Designing a minibinder for the methyltransferase TrmN6

The target is tRNA (adenine37-N(6))-methyltransferase TrmN6 from Lactobacillales.

Target sequence: MCNPPYFKVDPHSNLNESEHYLLARHEITTNLQEICRSAQSILKSNGRLAMVHRPDRLLDILDTLQRHNLAPKRLQFVYPKREKEANMLLIEAIKDGSTSGFKVLPPLIVHNDDGSYTPELEEIYYGS

Starting binder, the first template: DEFELALAIAYRFIKESPNFIFIIPKGKGIVVAVPVDPKDPRRFRLYYFENGKLELIEEVEVSQ

Structure prediction before any mutation:
């Protein structure tokens, strides 16, 4: 029952290339900062945030979370198949949590070599 | 669907906490999933967030 969302994006039209590049960089940084500020306003103390994101944003994510008192606690990389690069990460952070105890969990592999779901992936879809 | 997979993985990750949110990238923004009722964390309101603006999209349930 999940329909694709409709959304509106403010265009940055009519900007020269230099200004467009600077705005795009600011927009990316602002999005992470705004995400963390929104999480702070929504969550109660000790509330948890789960973020799904690209693995190549990991350093920015960790830095921004910590700057906003969202203590990273668990990180899991997700791989489409064994021997491929991770294409997704999942990170948990706790509002007002301690910065100690950060764990990198075992990888989640989505498919076996034959293309079928791994047992862990089947548990996610069918085990609850 | 990549979004549905991300939501399922995120839900499994923290489903036993009544005080949580999920954040999942979509396009140039993100989708924020917030529980409708802390006592029933299987139902979520989905919001689209971009450029500091939230827009309510729909309400979903992730289990049978």
């Amino acid at each position: 029952m999940c329909n694709p969302p409709y959304f509106k994006v403010d265009p940055h039209s009519n900007l020269n290339e230099s200004e467009h590049y600077l705005l795009a960089r600011h927009e990316i940084t602002t999005n992470l900062q705004e995400i963390c500020r929104s999480a702070q306003s929504i969550l109660k103390s000790n509330g948890r945030l789960a973020m799904v994101h690209r693995p190549d944003r990991l350093l920015d994510i960790l830095d921004t979370l910590q700057r906003h008192n969202l203590a990273p606690k668990r990180l899991q990389f997700v791989y489409p198949k064994r021997e491929k690069e991770a294409n997704m990460l999942l990170i948990e952070a706790i509002k007002d949590g301690s910065t100690s105890g950060f764990k990198v969990l075992p990888p989640l592999i989505v498919h076996n070599d034959d293309g079928s779901y791994t047992p862990e992936l089947e548990e996610i879809y069918y085990g609850s | 669907d990549e979004f549905e997979l991300a939501l399922a993985i995120a839900y499994r990750f923290i489903k036993e906490s009544p005080n949580f949110i999920f954040i999942i990238p979509k396009g140039k923004g993100i989708v924020v999933a917030v529980p409708v009722d802390p006592k029933d964390p299987r139902r979520f309101r989905l919001y689209y967030f971009e450029n500091g603006k939230l827009e309510l999209i729909e309400e979903v349930e992730v289990s049978q």

All structures and binding outcomes here are computed predictions, not measurements.

Is p.Pro25Ile with p.Lys53Tyr harmful or helpful to the complex? Binder Pro25, in strand 1, rests on target Val52 and His53, while Lys53, in strand 4, has no lasting contact. The pair is predicted to be harmful. The variant finds no reliable docking position, and either substitution could be responsible.

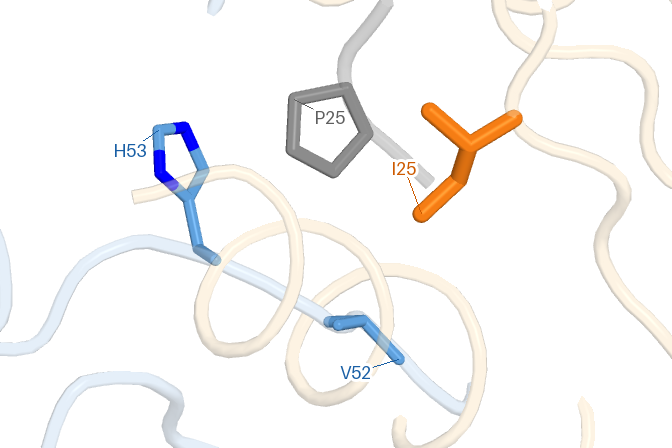
The p.Pro25Ile site overlaid on the template pose near Val52 and His53, with the old side chain gray, the new one orange and target residues blue. The close-ups each come from a single predicted structure, whose polar contacts are dashed; the text follows the consensus of the predictions, so the two can differ.

Would p.Arg12Leu with p.Lys15Ala be preferred over the template? In the binder's helix, Arg12 forms a salt bridge with target Glu120 and touches Ile124, while loop residue Lys15 grazes Ser128. No, the template is predicted to bind far better. The variant's placement is uncertain. Losing polar side chains here may matter, but their effects cannot be separated.

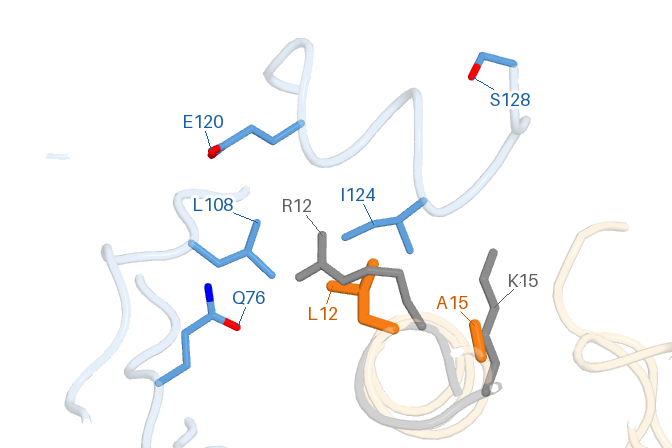
p.Arg12Leu and p.Lys15Ala with target Glu120, Ile124 and Ser128.

Can I order p.Arg12Glu without worrying about losing binding? It reverses the charge of the binder residue paired with target Glu120. Yes, predicted binding improves greatly. The binder shifts, and Glu12 hydrogen-bonds to target Tyr6 while still touching Ile124. Binder Glu4, Leu7 and Ala8 also reach target Tyr6 or Phe7, so better seating of the helix probably outweighs the lost salt bridge. This variant becomes the template.

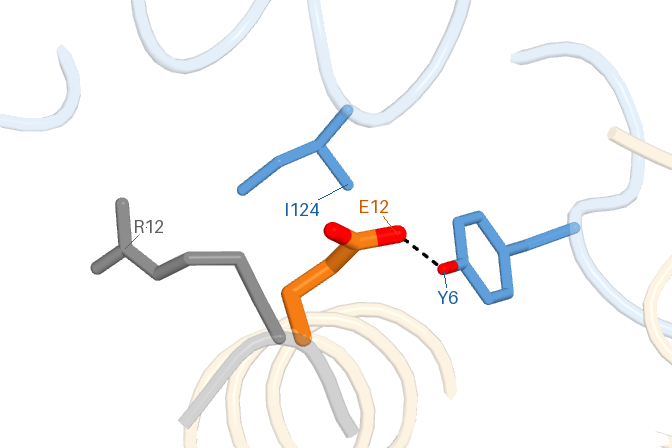
p.Arg12Glu with target Tyr6 and Ile124, the two binders overlaid.

Does p.Phe13Met with p.Ile21Val harm or help the complex? The binder's helical Phe13 lies against target Ala50, Arg74, Gln76, Leu90, Ile91 and Glu92. Ile21, in strand 1, meets target Ala39, Ile42, Leu43 and Leu49. The pair is predicted to be very harmful. Met13 retains only Arg74, Leu90 and Glu92, and Val21 loses Ala39. Backbone hydrogen bonds survive, suggesting that thinner packing at one or both sites is the cost.

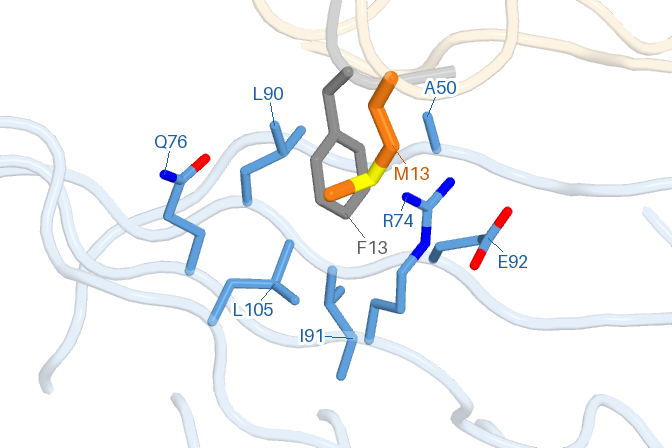
p.Phe13Met with target Ala50, Arg74, Leu90 and Glu92.

Would p.Ala10Val with p.Arg43Gln engage the target better than the template? Binder Ala10, in the helix, only brushes target Val52 and Leu90, and Arg43, in strand 3, makes a salt bridge with Asp10. No, predicted binding is about equal. Val10 nestles against target Ala50, Val52 and Leu90, while Gln43 loses the bridge. The effects may cancel, or both may be small.

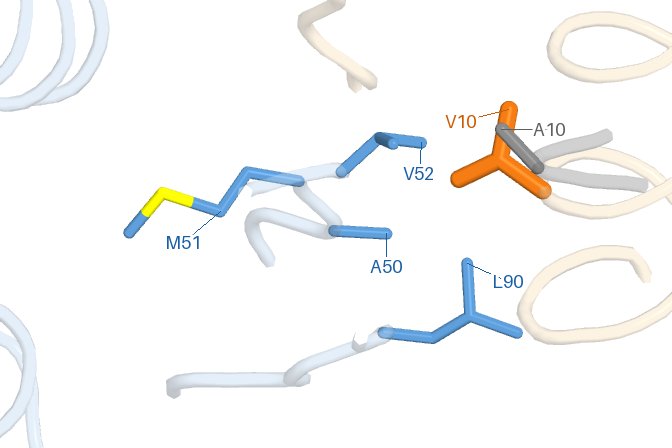
p.Ala10Val with target Ala50, Val52 and Leu90.

Can I order p.Ile23Ala and expect to keep binding? Binder Ile23 touches target Ile35 and Leu49, and its backbone pairs with Ala50 and Val52. Yes, binding is predicted to improve. Ala23 gives up Leu49 but keeps the rest, and binder Val34 now meets target Ile42. A smaller side chain may let the two proteins settle together more comfortably. The substitution joins the template.

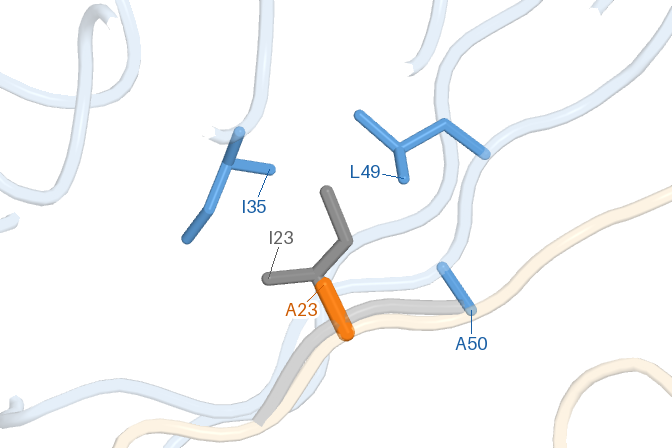
p.Ile23Ala with target Ile35, Leu49 and Ala50.

Is p.Phe13Asp with p.Ile14Lys harmful or helpful? Binder Phe13 covers the target patch around Leu90, and its helix neighbor Ile14 touches Ala50 and Glu92. The modelled effect is severely harmful, with no dependable pose. Burying charge against a largely nonpolar patch is probably costly, though neither substitution is tested alone.

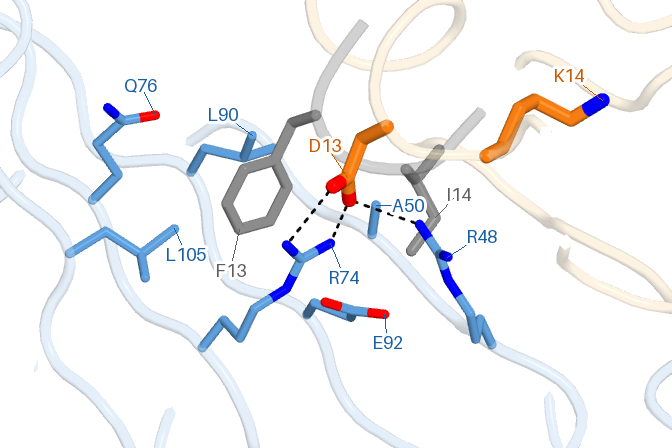
p.Phe13Asp and p.Ile14Lys with target Ala50, Arg74, Leu90 and Glu92.

Would p.Phe49Met be preferred over the template? Binder Phe49, in strand 3, leans on target Glu34. No, the template has much stronger predicted binding. Met49 touches target Glu34 and Ser38, but the pose shifts and binder Glu4, Leu7 and Ala8 lose their hold on target Tyr6 and Phe7. The rigid ring may help set the binder's orientation.

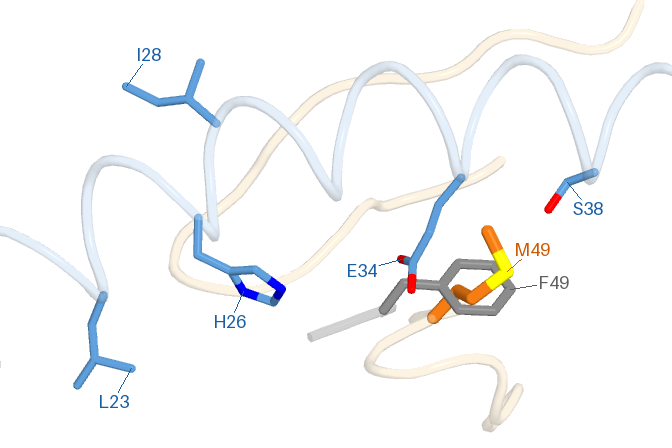
p.Phe49Met with target Leu23, Glu34 and Ser38.

Can I order p.Phe13Met alone without risking binding? Binder Phe13 currently contacts target Ala50, Arg74, Leu90, Ile91 and Glu92. No, predicted binding drops sharply, and no convincing pose emerges. In this template, a flexible hydrophobic chain apparently cannot stand in for the broad ring.

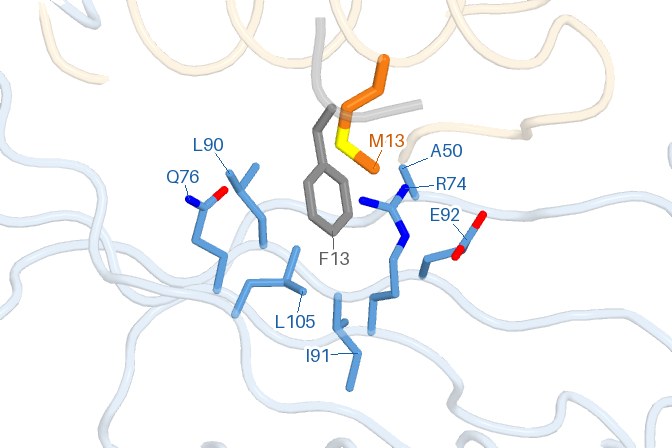
p.Phe13Met overlaid on the template pose near target Arg74, Leu90 and Glu92.

Does p.Arg43Trp with p.Glu55Lys harm or help? Binder Arg43 pairs with target Asp10, while Glu55, in strand 4, has no regular partner. The prediction is harmful. Neither new side chain holds on to the target, and binder Glu4 loses its hydrogen bond to target Tyr6. The missing salt bridge is an incomplete explanation, since the Gln43 variant also lacks it and holds level.

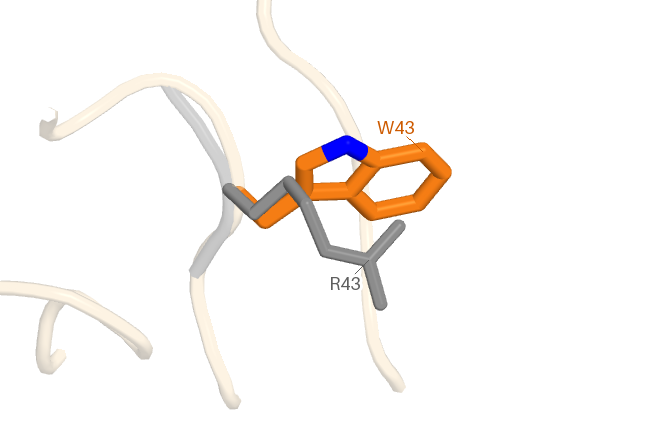
p.Arg43Trp with the two binders overlaid and no target residue near enough to draw.

Would p.Glu61Trp be favored over the template? Binder Glu61, in strand 4, touches target Lys8 and pairs with its backbone. No, neither is predicted to bind better. Trp61 keeps the pairing and also reaches target Val9 and Asp10. The backbone bond may matter more here than the side chain.

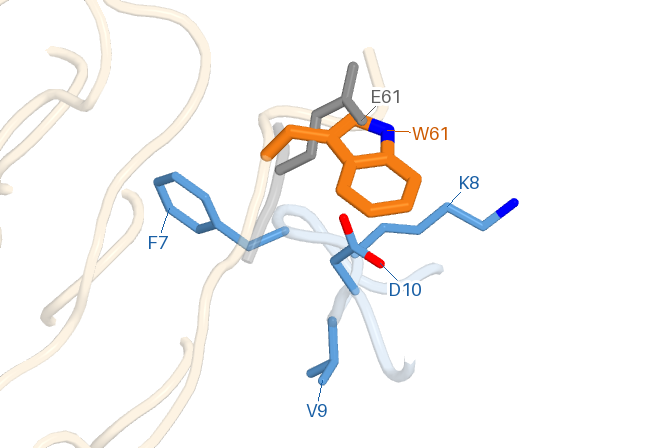
p.Glu61Trp with target Lys8, Val9 and Asp10.

Can I order p.Glu12Tyr with p.Ser63Glu without losing binding? Both binder residues hydrogen-bond to target Tyr6, Glu12 from the helix and Ser63 through its backbone near the chain's end. No, a large drop is predicted. Tyr12 touches only target Ile124, Glu63 disengages and the pose shifts. The shared loss of Tyr6 is the likely cause, though blame cannot be divided.

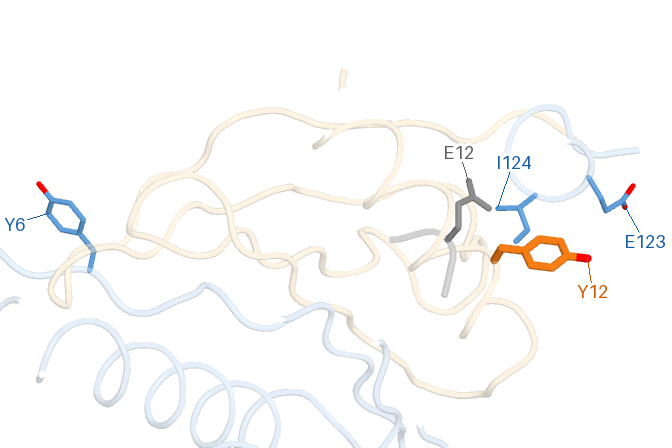
p.Glu12Tyr with target Tyr6, Glu123 and Ile124.

Is p.Ile30Val harmful or helpful? Binder Ile30, in strand 2, contacts target Asn31, Glu34 and Ile35. Neither; the prediction is roughly neutral. Val30 keeps only Ile35, which suggests that this hydrophobic contact is the useful one.

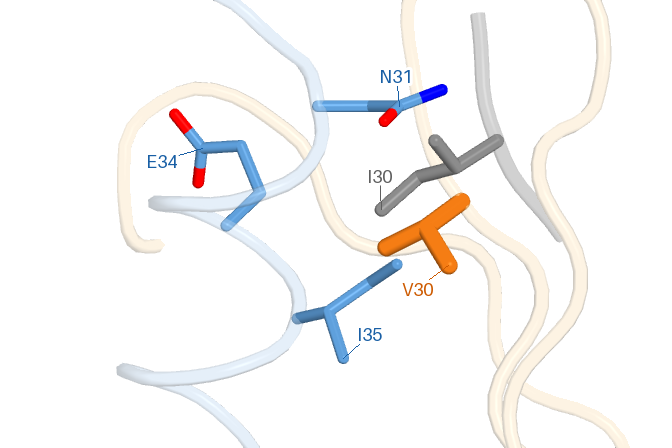
p.Ile30Val with target Asn31, Glu34 and Ile35.

Would p.Ile24Val with p.Leu56Met be preferred over the template? Binder Ile24, in strand 1, sits on target Val52, and Leu56, in strand 4, touches Leu15. Yes, the variant is predicted to bind far better. Val24 stays on Val52, while Met56 has no persistent contact. Binder Ala6 and Ile9 now reach target Val52 too, and Leu5 meets Val110. Trimming position 24 may make room for the helix, but neither substitution is isolated. Both enter the template.

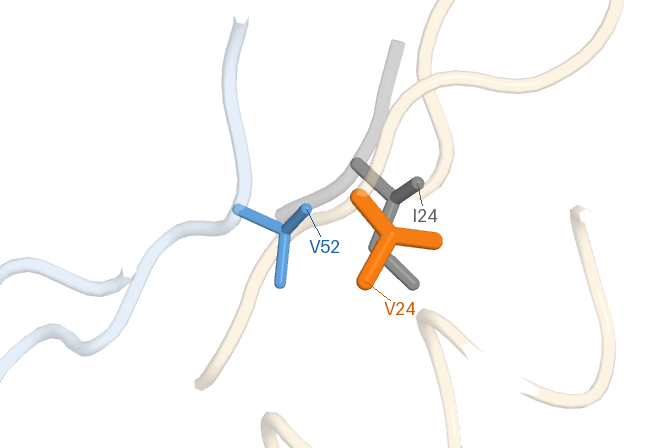
p.Ile24Val with target Val52.

Can I order p.Phe13Met on this template and keep binding? Binder Phe13 now touches target Arg74, Leu90, Ile91, Glu92 and Leu105. Yes, predicted binding holds steady. Met13 loses Ile91 and Leu105 but keeps the others, including the backbone hydrogen bond to Arg74. Better helix packing may now compensate for a substitution that was costly before. The template retains Phe13.

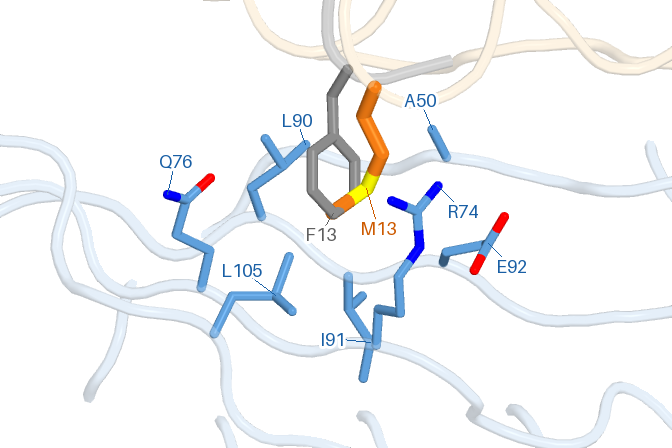
p.Phe13Met with target Arg74, Leu90, Ile91, Glu92 and Leu105.

Does p.Ile21His with p.Gly52Ser harm or help? Binder Ile21 fits against target Ala39, Leu43 and Leu49, while loop residue Gly52 skims Glu34 and nearby residues. The pair is predicted to be very harmful. Ser52 gains hydrogen bonds to target Glu34, but His21 trades Ala39 and Leu49 for Ile42, and the helix loses contact with target Val52. A polar ring probably suits this greasy site poorly, although Ser52 may contribute.

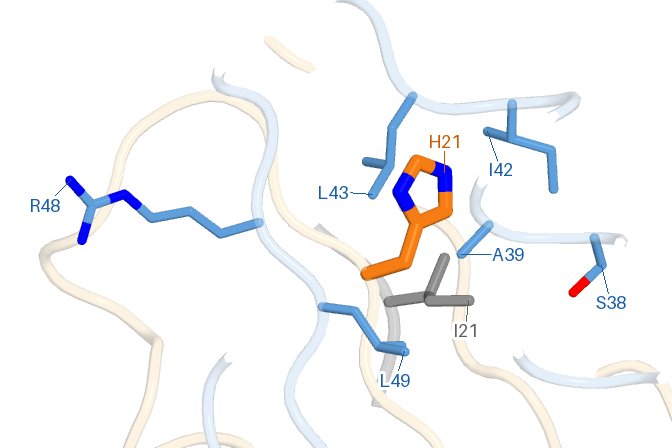
p.Ile21His with target Ala39, Ile42, Leu43 and Leu49.

Would p.Lys53Thr be chosen over the template? Binder Lys53 now lies against target His26. No, the two are similar in predicted binding. Thr53 scarcely reaches His26, so that contact seems dispensable.

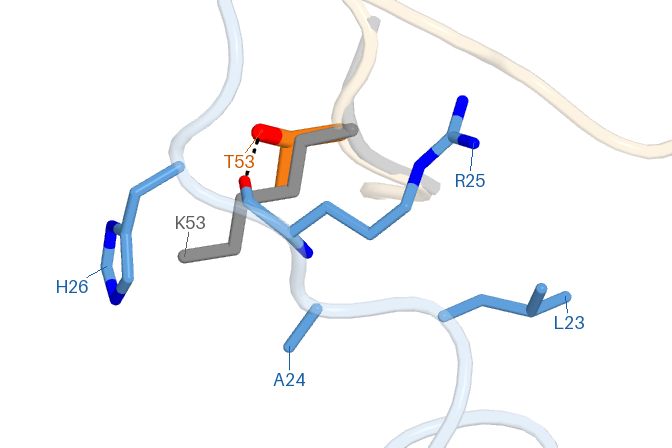
p.Lys53Thr with target Leu23 and His26.

Can I order p.Ile57Gln without worrying about binding? Binder Ile57, in strand 4, touches target Leu15. Yes, binding is expected to stay level. Gln57 lets go of Leu15, suggesting that this contact adds little. The template is unchanged.

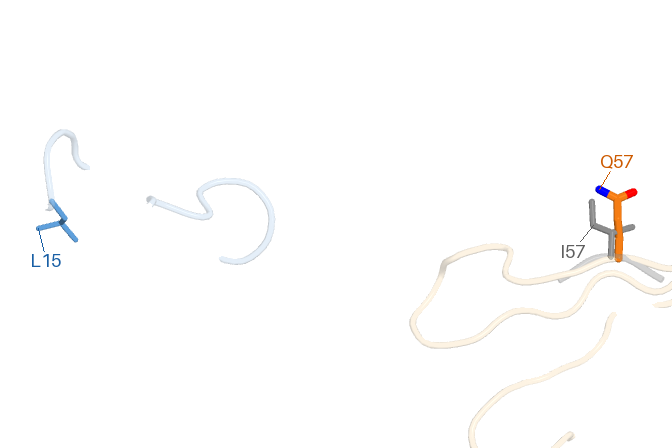
p.Ile57Gln with target Leu15.

The best design carries p.Arg12Glu, p.Ile23Ala, p.Ile24Val and p.Leu56Met. It is predicted to bind far better than the starting binder, with a confidently modelled interface.

Final sequence: DEFELALAIAYEFIKESPNFIFAVPKGKGIVVAVPVDPKDPRRFRLYYFENGKLEMIEEVEVSQ

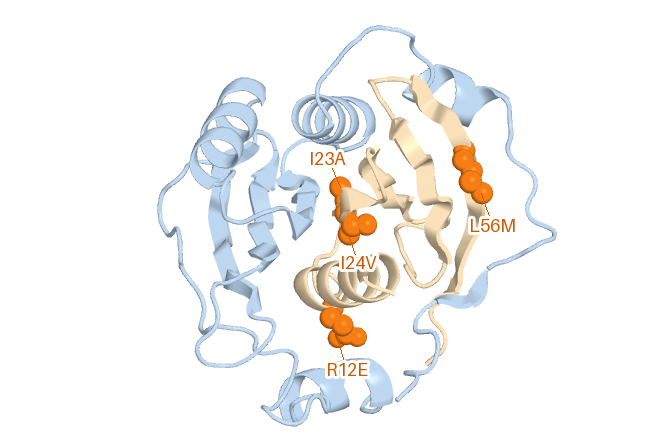
The final complex, with the target pale blue, the binder pale orange and side chains that differ from the start as orange spheres.

The predictions favor a binder whose strand 1 pairs with the target backbone at Arg48, Ala50 and Val52. Along that strand they favor hydrophobic Ile21 facing target Leu43 and Leu49, a small Ala23 facing Ile35, and Val24, introduced alongside Met56, facing Val52. In the helix, they favor nonpolar Ile9 and Phe13 over the target's Leu90 patch, with Glu12 hydrogen-bonding to target Tyr6. Aromatic Phe49 appears to support the pose, while strand 4 adds backbone bonds to target Lys8 and Asp10 and tolerates the substitutions tested singly at binder positions 53, 57 and 61.

The predictions argue against variants that put charge at binder positions 13 and 14, place valine or histidine at 21, or break the hold on target Tyr6, although that evidence comes mostly from paired substitutions. Methionine is disfavored at 49 and is tolerated at 13 only in the final template.